# Mutating a two-helix minibinder against a squalene cyclase domain protein

The binder covers a long strip of its target, a squalene cyclase C-terminal domain-containing protein from the DPANN group. A helical face forms the middle of this strip, with loops rich in tryptophan and proline at one end and a short polar loop near the other. The 63-residue binder lays two helices along it.

Target sequence: MDNDVAVQFLLDTQQEDGRWRSYWWTSDVYATAHCVEALSKFECDDHVKKAEQWLAQDDNIPNIPFYLALSIQTVVRNKKYDGIIKSRIEKLLSSQRKDGSWDTRPILQFPLPSNMQPWYDSNRWREDARDQNRIFTTSSCIKALHEFQRS

Starting binder: NLEELMKEFDKIDKKMFKTVKKINKKYSEKLVEELIKLLKEAEKVLQKIKIAWFEERKEEEEQ

A model of the two together, with the target as the first chain:
Amino acid sequence: MDNDVAVQFLLDTQQEDGRWRSYWWTSDVYATAHCVEALSKFECDDHVKKAEQWLAQDDNIPNIPFYLALSIQTVVRNKKYDGIIKSRIEKLLSSQRKDGSWDTRPILQFPLPSNMQPWYDSNRWREDARDQNRIFTTSSCIKALHEFQRS
Amino acid sequence: NLEELMKEFDKIDKKMFKTVKKINKKYSEKLVEELIKLLKEAEKVLQKIKIAWFEERKEEEEQ
């Protein structure tokens, strides 16, 4: 079963502050949120708790709807962080456009293959129009609100 | 391969956009669950696009 190898890789690459580095996305919030989701299926409570703590610090979350939404989705079921989650929900609700969407910012990046650590050199980032219709951002915000209502 | 993947992504994008409009008119947990499923599908296709882009760029850098 390849899950043990994949899980061990995630455990080995977690940073000391609890995050995971993102290669294809402009913030480590993406990788961190998805690693928590993946690890929550296994007995990795200490690693998950460290990542949730990192996600709960406002300084670590870009103040843009997409990453606010990802942080909410990931920690909403942890009652320790209810206050921070409610604050981020209020930011999402106040910024929703009349057509039900949210404004987007650059969230995707396509580093050159020679740039193995793009989180140190964003100048090698190339624009990606994949969120041009705000679809990742809006869908992630709707998901976050949905998860909050069910928590 | 990249062009075909981008066309596949565009189809999912259009479905997601229609679903968002429906949710905005009248909230429905079933519609939100449909949107979440589409989001997962879009993320899978985007991953394939990123891999195809990476390999194309790798070939260009090796020249």

All structures and outcomes here are computed predictions, and none has been checked by experiment. Each variant carries two mutations in the binder and is compared with the parent, the best design up to that point. The parent changes only where stated.

## Helix 2 and the target's loops

What do W53M and R57W do near the end of helix 2?

Prediction: The variant ranks lower. W53 lies against the target's F110 and R126, whereas methionine keeps only F110. Position 57 shifts from target P113 to L112, and binder E61 loses its hydrogen bond to the backbone of target S114. The new tryptophan apparently does not compensate for these losses.

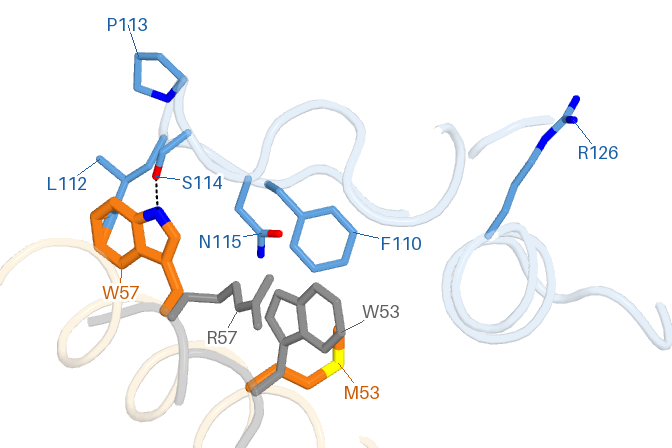
R57W and W53M near target F110, L112, P113 and R126, with old side chains gray, new ones orange and target residues blue. Here and below, any dashes link polar atoms that lie close in one sampled model; the text goes by what most predictions agree on, which may be fewer bonds.

How does the design respond to K37R and K50Q, both in helix 2?

Prediction: Binding is predicted to strengthen, and this variant becomes the parent. Position 37 has no lasting target contact as either residue. Q50 rests on the target's W24 and F110 as lysine does, though here without lysine's hydrogen bond to the W24 backbone. A neutral amide may suit this aromatic patch, but the contacts do not explain the gain.

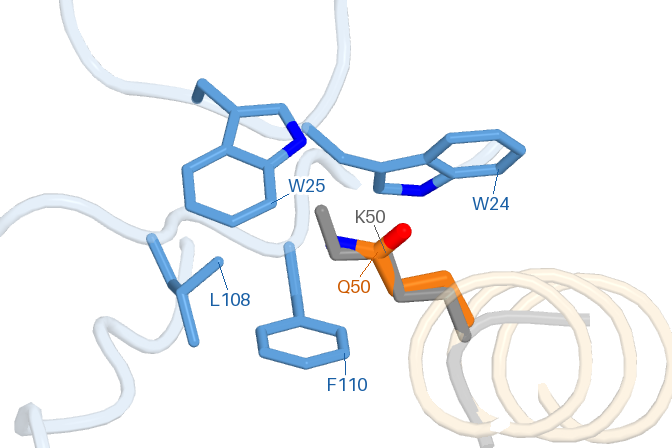
K50Q beside target W24 and F110.

What follows from N24T in helix 1 and K58F in helix 2?

Prediction: This pair scores below the parent. N24 hydrogen-bonds to the backbone of target D99 and sits against G100, but the branched threonine only grazes that loop. F58 meets target P113 just as lysine does. Contacts shift elsewhere too, including binder F9 leaving target F136, so the lost bond is only one candidate cause.

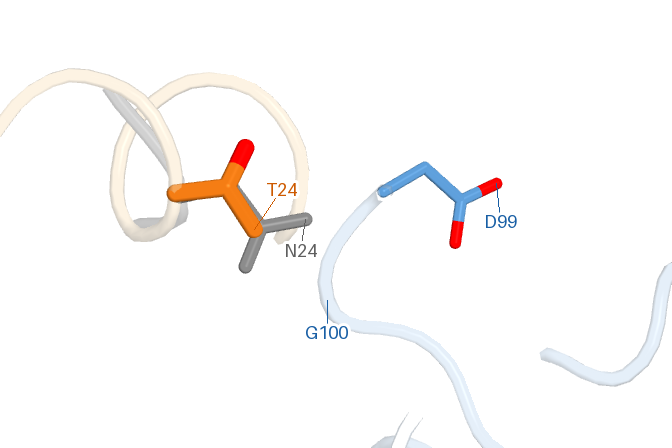
N24T next to target D99 and G100.

What happens with Q50N and E61K?

Prediction: Predicted binding is far weaker, and no reliable complex emerges. Asparagine shortens the side chain that reaches target W24 and F110. Lysine removes the carboxylate with which E61 bonds to the side chain and backbone of target S114. Either could be responsible.

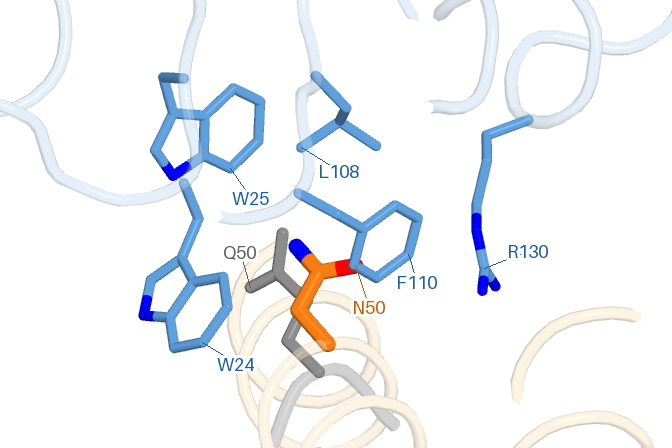
Q50N near target W24 and F110.

## The helical face and its borders

How do V32P and K58Y, at opposite ends of helix 2, compare with the parent?

Prediction: They rank far lower, with the binder's placement uncertain. V32 normally nestles against the target's I142 and H146. Proline lacks the backbone NH that a helix uses for hydrogen bonding, which makes it a likelier cause than tyrosine at the position facing target P113.

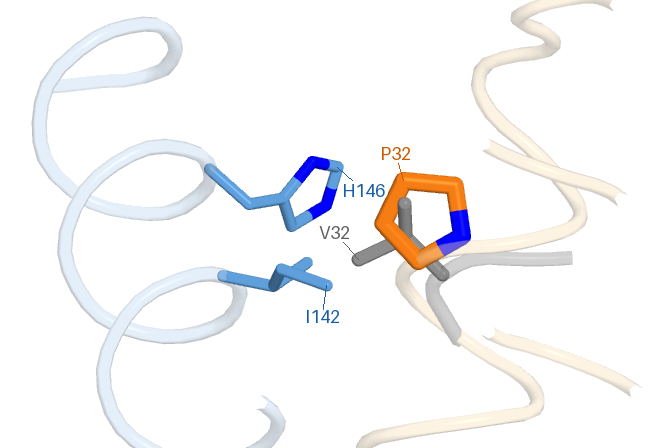
V32P by target I142 and H146.

What is the effect of Y27F, in the binder's connecting loop, together with E61N?

Prediction: The pair is predicted to weaken binding. Without its hydroxyl, F27 cannot make tyrosine's hydrogen bond to target H146. The shorter N61 gives up the bonds to target S114 and just brushes P113. Polar anchors thus disappear at both ends of the site.

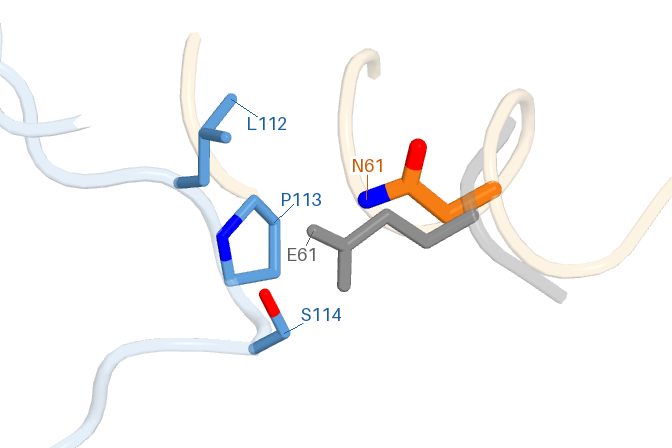
E61N alongside target L112, P113 and S114.

Where do E33K and I36A, a turn apart in helix 2, leave the design?

Prediction: It scores far below the parent and has no dependable pose. E33 makes no consistent target contact, while I36 leans on target K143. Alanine probably removes useful packing against that lysine's hydrocarbon stem, although the accompanying charge reversal is not tested alone.

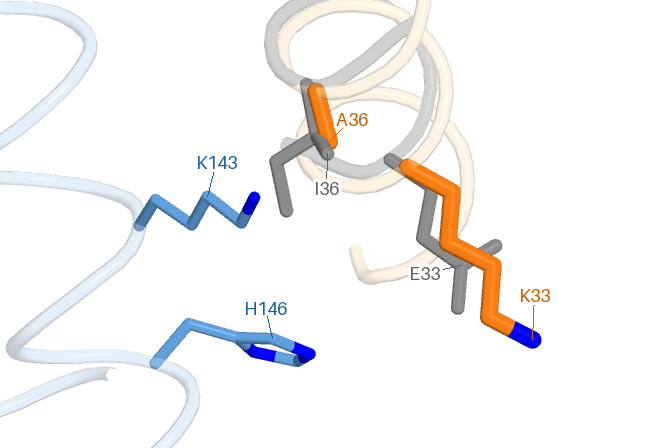
I36A and E33K near target K143 and H146.

What about F17P in helix 1 with E43I in helix 2?

Prediction: Predicted binding is much weaker, with no convincing arrangement of the two chains. In the parent, F17 only skims target N133 and I135, and E43 skims Y30, H34 and F136. Proline could distort helix 1, while isoleucine brings a nonpolar group to a partly polar patch.

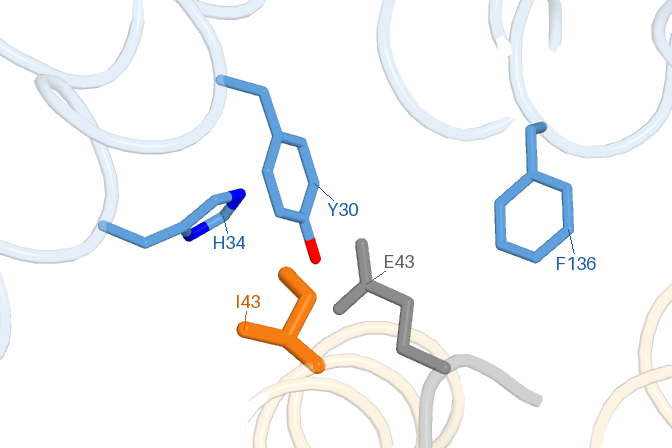
E43I near target Y30, H34 and F136.

How do E29D and L35F fare, early in helix 2?

Prediction: The variant ranks far lower, and its binding mode is unresolved. Aspartate has less reach than E29, which lies along target H146. L35 fits against target S139 and I142, where a rigid aromatic ring may be too bulky.

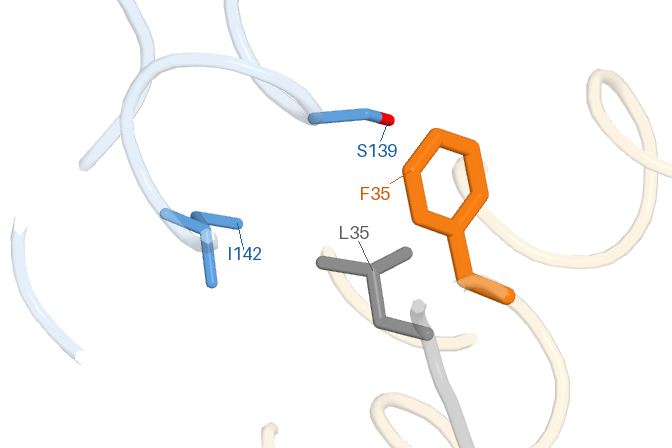
L35F beside target S139 and I142.

What comes of putting methionine at two helix 2 positions, with L39M and F54M?

Prediction: These mutations are predicted to weaken binding greatly. M54 keeps phenylalanine's target neighbours, Y23, W24 and P113, though without a ring to pack against theirs. Position 39 retains target S139 but trades F136 for S140. Binder F9 and L46 also lose F136, suggesting that the hydrophobic cluster around it loosens.

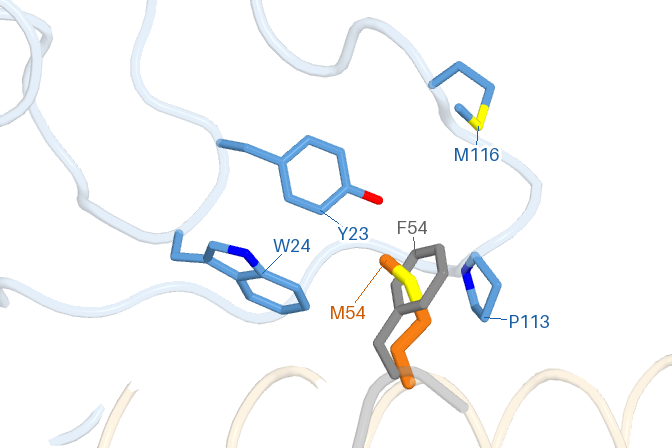
F54M among target Y23, W24 and P113.

What results from Y27L in the loop and L35H in helix 2?

Prediction: This variant scores far below the parent, and the binder cannot be placed with confidence. Leucine cannot reproduce Y27's hydrogen bond to target H146. Histidine puts a polar ring against target S139 and I142. Both rings tried at position 35 accompany steep drops, hinting that leucine's shape matters.

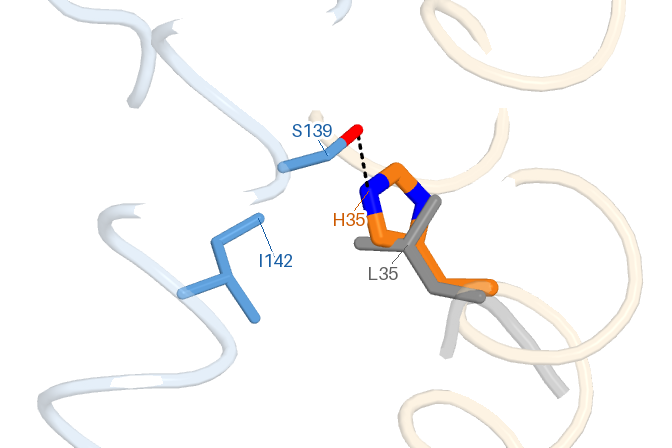
L35H next to target S139 and I142.

## The aromatic patches and the polar loops

How does the parent compare with E43H and Q50I, both in helix 2?

Prediction: The variant ranks far lower. H43 hydrogen-bonds to target Y30 and contacts F136, while I50 adds target W25 to W24 and F110. However, binder F9 loses target F136, and R57 moves from P113 to L112. The local gains may come at the expense of the overall fit.

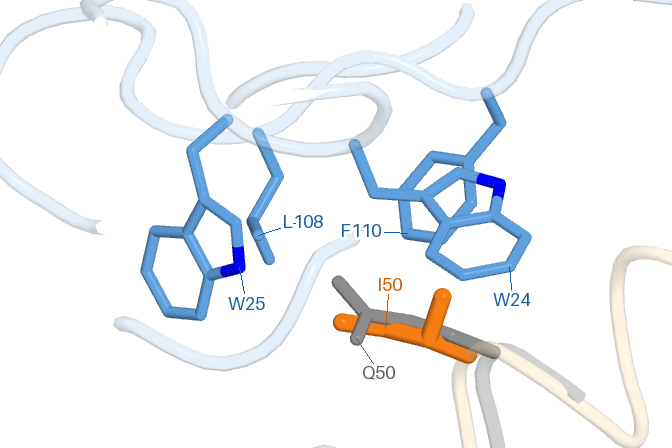
Q50I beside target W24, W25 and F110.

What do E43P and E61Y do in helix 2?

Prediction: Predicted binding is far weaker. P43 touches target F136 but places a helix breaker mid-helix. Y61 makes only glancing contact with target P113 and S114, losing glutamate's hydrogen bonds. Helix 1 contacts also rearrange, with binder M16 moving from target I135 to F136.

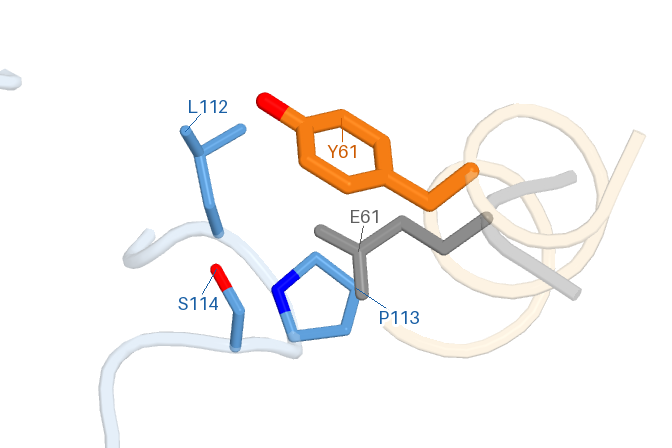
E61Y near target P113 and S114.

What is the outcome of K18E and N24H in helix 1?

Prediction: The pair ranks higher and becomes the new parent. Position 18 stays clear of the target. H24 hydrogen-bonds to the backbone of target K98, where asparagine uses D99, and its ring lies against D99 and G100. This closer fit is a plausible reason, though K18E may contribute through charge.

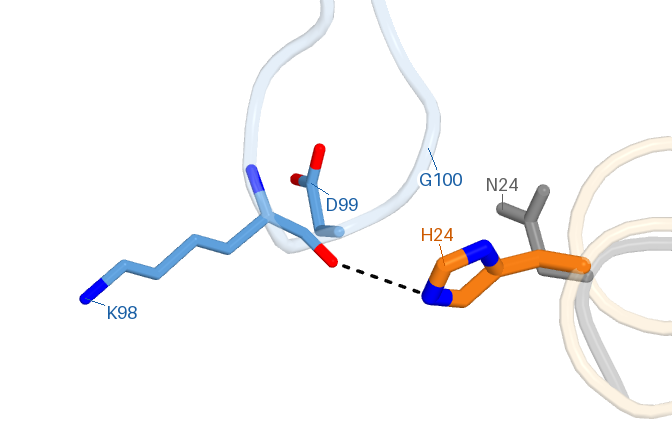
N24H at target K98, D99 and G100.

How do two nonpolar replacements in helix 2, E29I and E43W, perform?

Prediction: They score far below the parent. I29 scarcely reaches target H146, which glutamate lies against. W43 packs against target W25 and Y30 but no longer approaches H34 or F136. Extra aromatic contact evidently does not offset whatever is lost with the two acidic side chains.

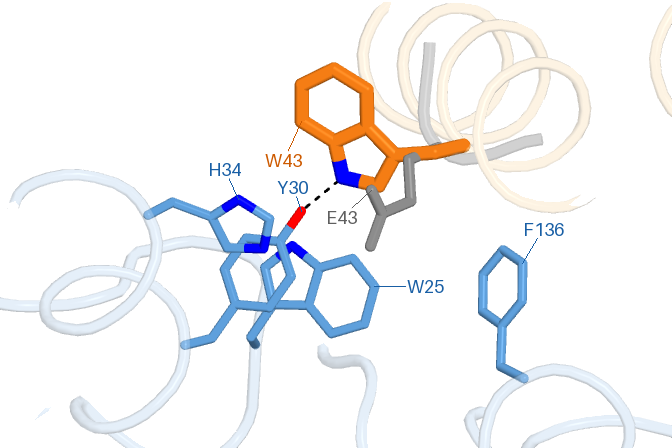
E43W among target W25, Y30, H34 and F136.

What happens when M6R and H24R add arginines to helix 1?

Prediction: Binding is predicted to weaken. Neither residue at position 6 holds a target contact. R24 keeps histidine's contacts and adds a hydrogen bond to the backbone of target D99, so the contacts do not account for the decline. Restraining a long, flexible side chain may be costly.

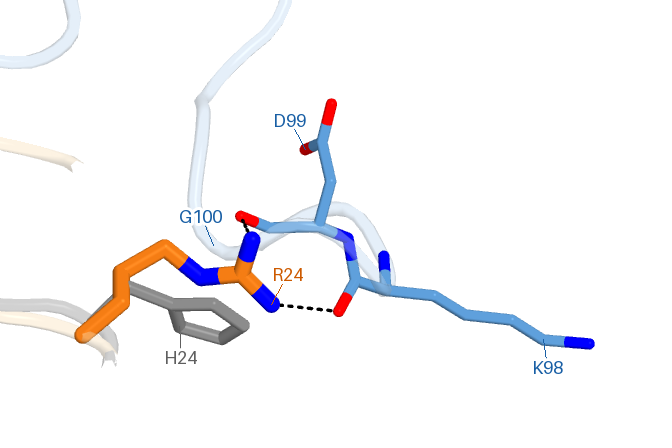
H24R by target K98, D99 and G100.

What do two lysines in helix 2, E33K and L46K, bring?

Prediction: The variant scores above the parent and replaces it. Position 33 loses its faint contact with target H146 and R150. K46 gives up target W25 but keeps L108 and F136, probably through its hydrocarbon stem. In helix 1, binder D10 and D13 gain hydrogen bonds to target Q132, which may explain the improvement. E33K's success in this pairing also points toward I36A as the earlier problem.

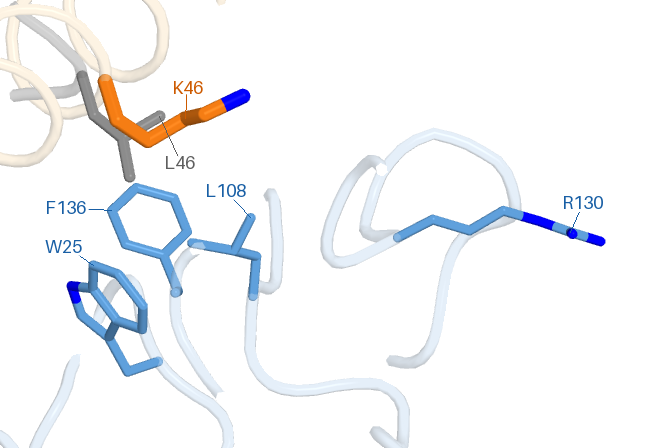
L46K near target W25, L108 and F136.

How do H24Y in helix 1 and L39E in helix 2 affect the design?

Prediction: Predicted binding is much weaker, and no trustworthy pose is found. Tyrosine may be too large for histidine's place on the target's K98–G100 loop. The stronger suspect is glutamate, which puts a charge where L39 packs against target F136 and S139.

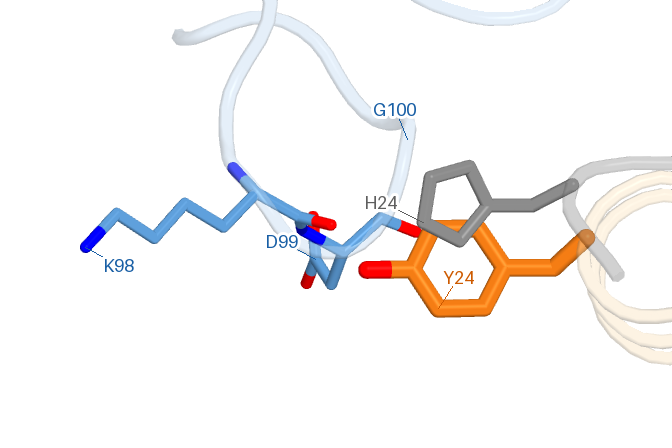
H24Y near target K98, D99 and G100, with the variant overlaid on the earlier design's pose.

What follows from shortening two helix 2 side chains with E43D and R57Q?

Prediction: The variant ranks far lower, without a well-defined complex. In this parent, E43 hydrogen-bonds to target Y30 and H34 and rests on F136. Aspartate keeps the charge but may not span the distance. Glutamine likewise offers less length than R57 lays across target L112 and P113.

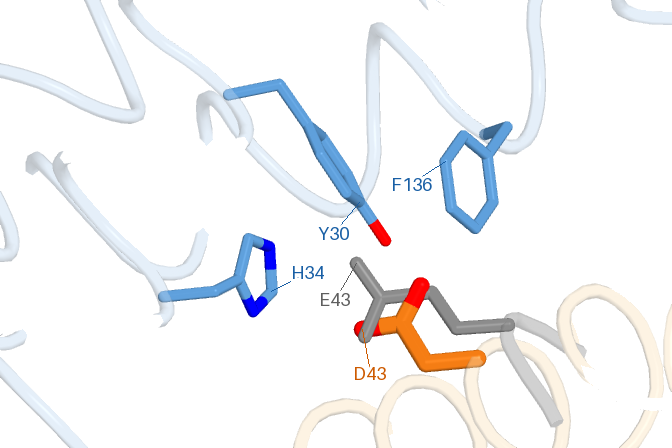
E43D beside target Y30, H34 and F136.

## What this target wants from a binder

The best design carries K18E, N24H, E33K, K37R, L46K and K50Q. It ranks far higher than the start and has a confidently predicted interface.

Final binder: NLEELMKEFDKIDKKMFETVKKIHKKYSEKLVKELIRLLKEAEKVKQKIQIAWFEERKEEEEQ

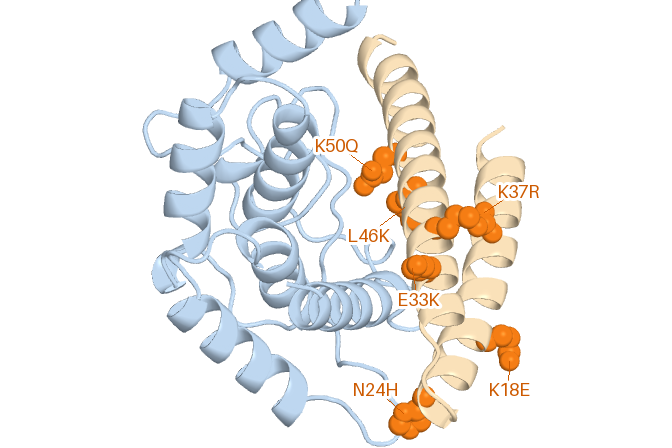
The final complex, with the target pale blue, the binder pale orange and side chains that differ from the start as orange spheres.

Because mutations come in pairs, preferences at single positions are inferences. The predictions favor an aliphatic core of binder V32, L35, I36 and L39 against the target helix running from F136 to H146, flanked by F9, M16 and V20. At the target's aromatic and proline-rich loops, they favor the rings of W53 and F54, the long side chains of K46 and R57, and glutamine at position 50.

Around this core, they favor polar groups of matching reach. Binder D10 and D13 meet target Q132, H24 meets the K98 backbone, Y27 and E29 meet H146, E43 meets Y30 and H34, and E61 meets S114. Every variant that replaces E43 or E61 ranks lower.

The predictions argue against proline within the helices, rings at position 35, charge at 39, and shortening the side chains at 36, 43, 50 or 61. They also give no reason to add contacts for their own sake, since several variants gain a hydrogen bond or aromatic packing and still score below the parent.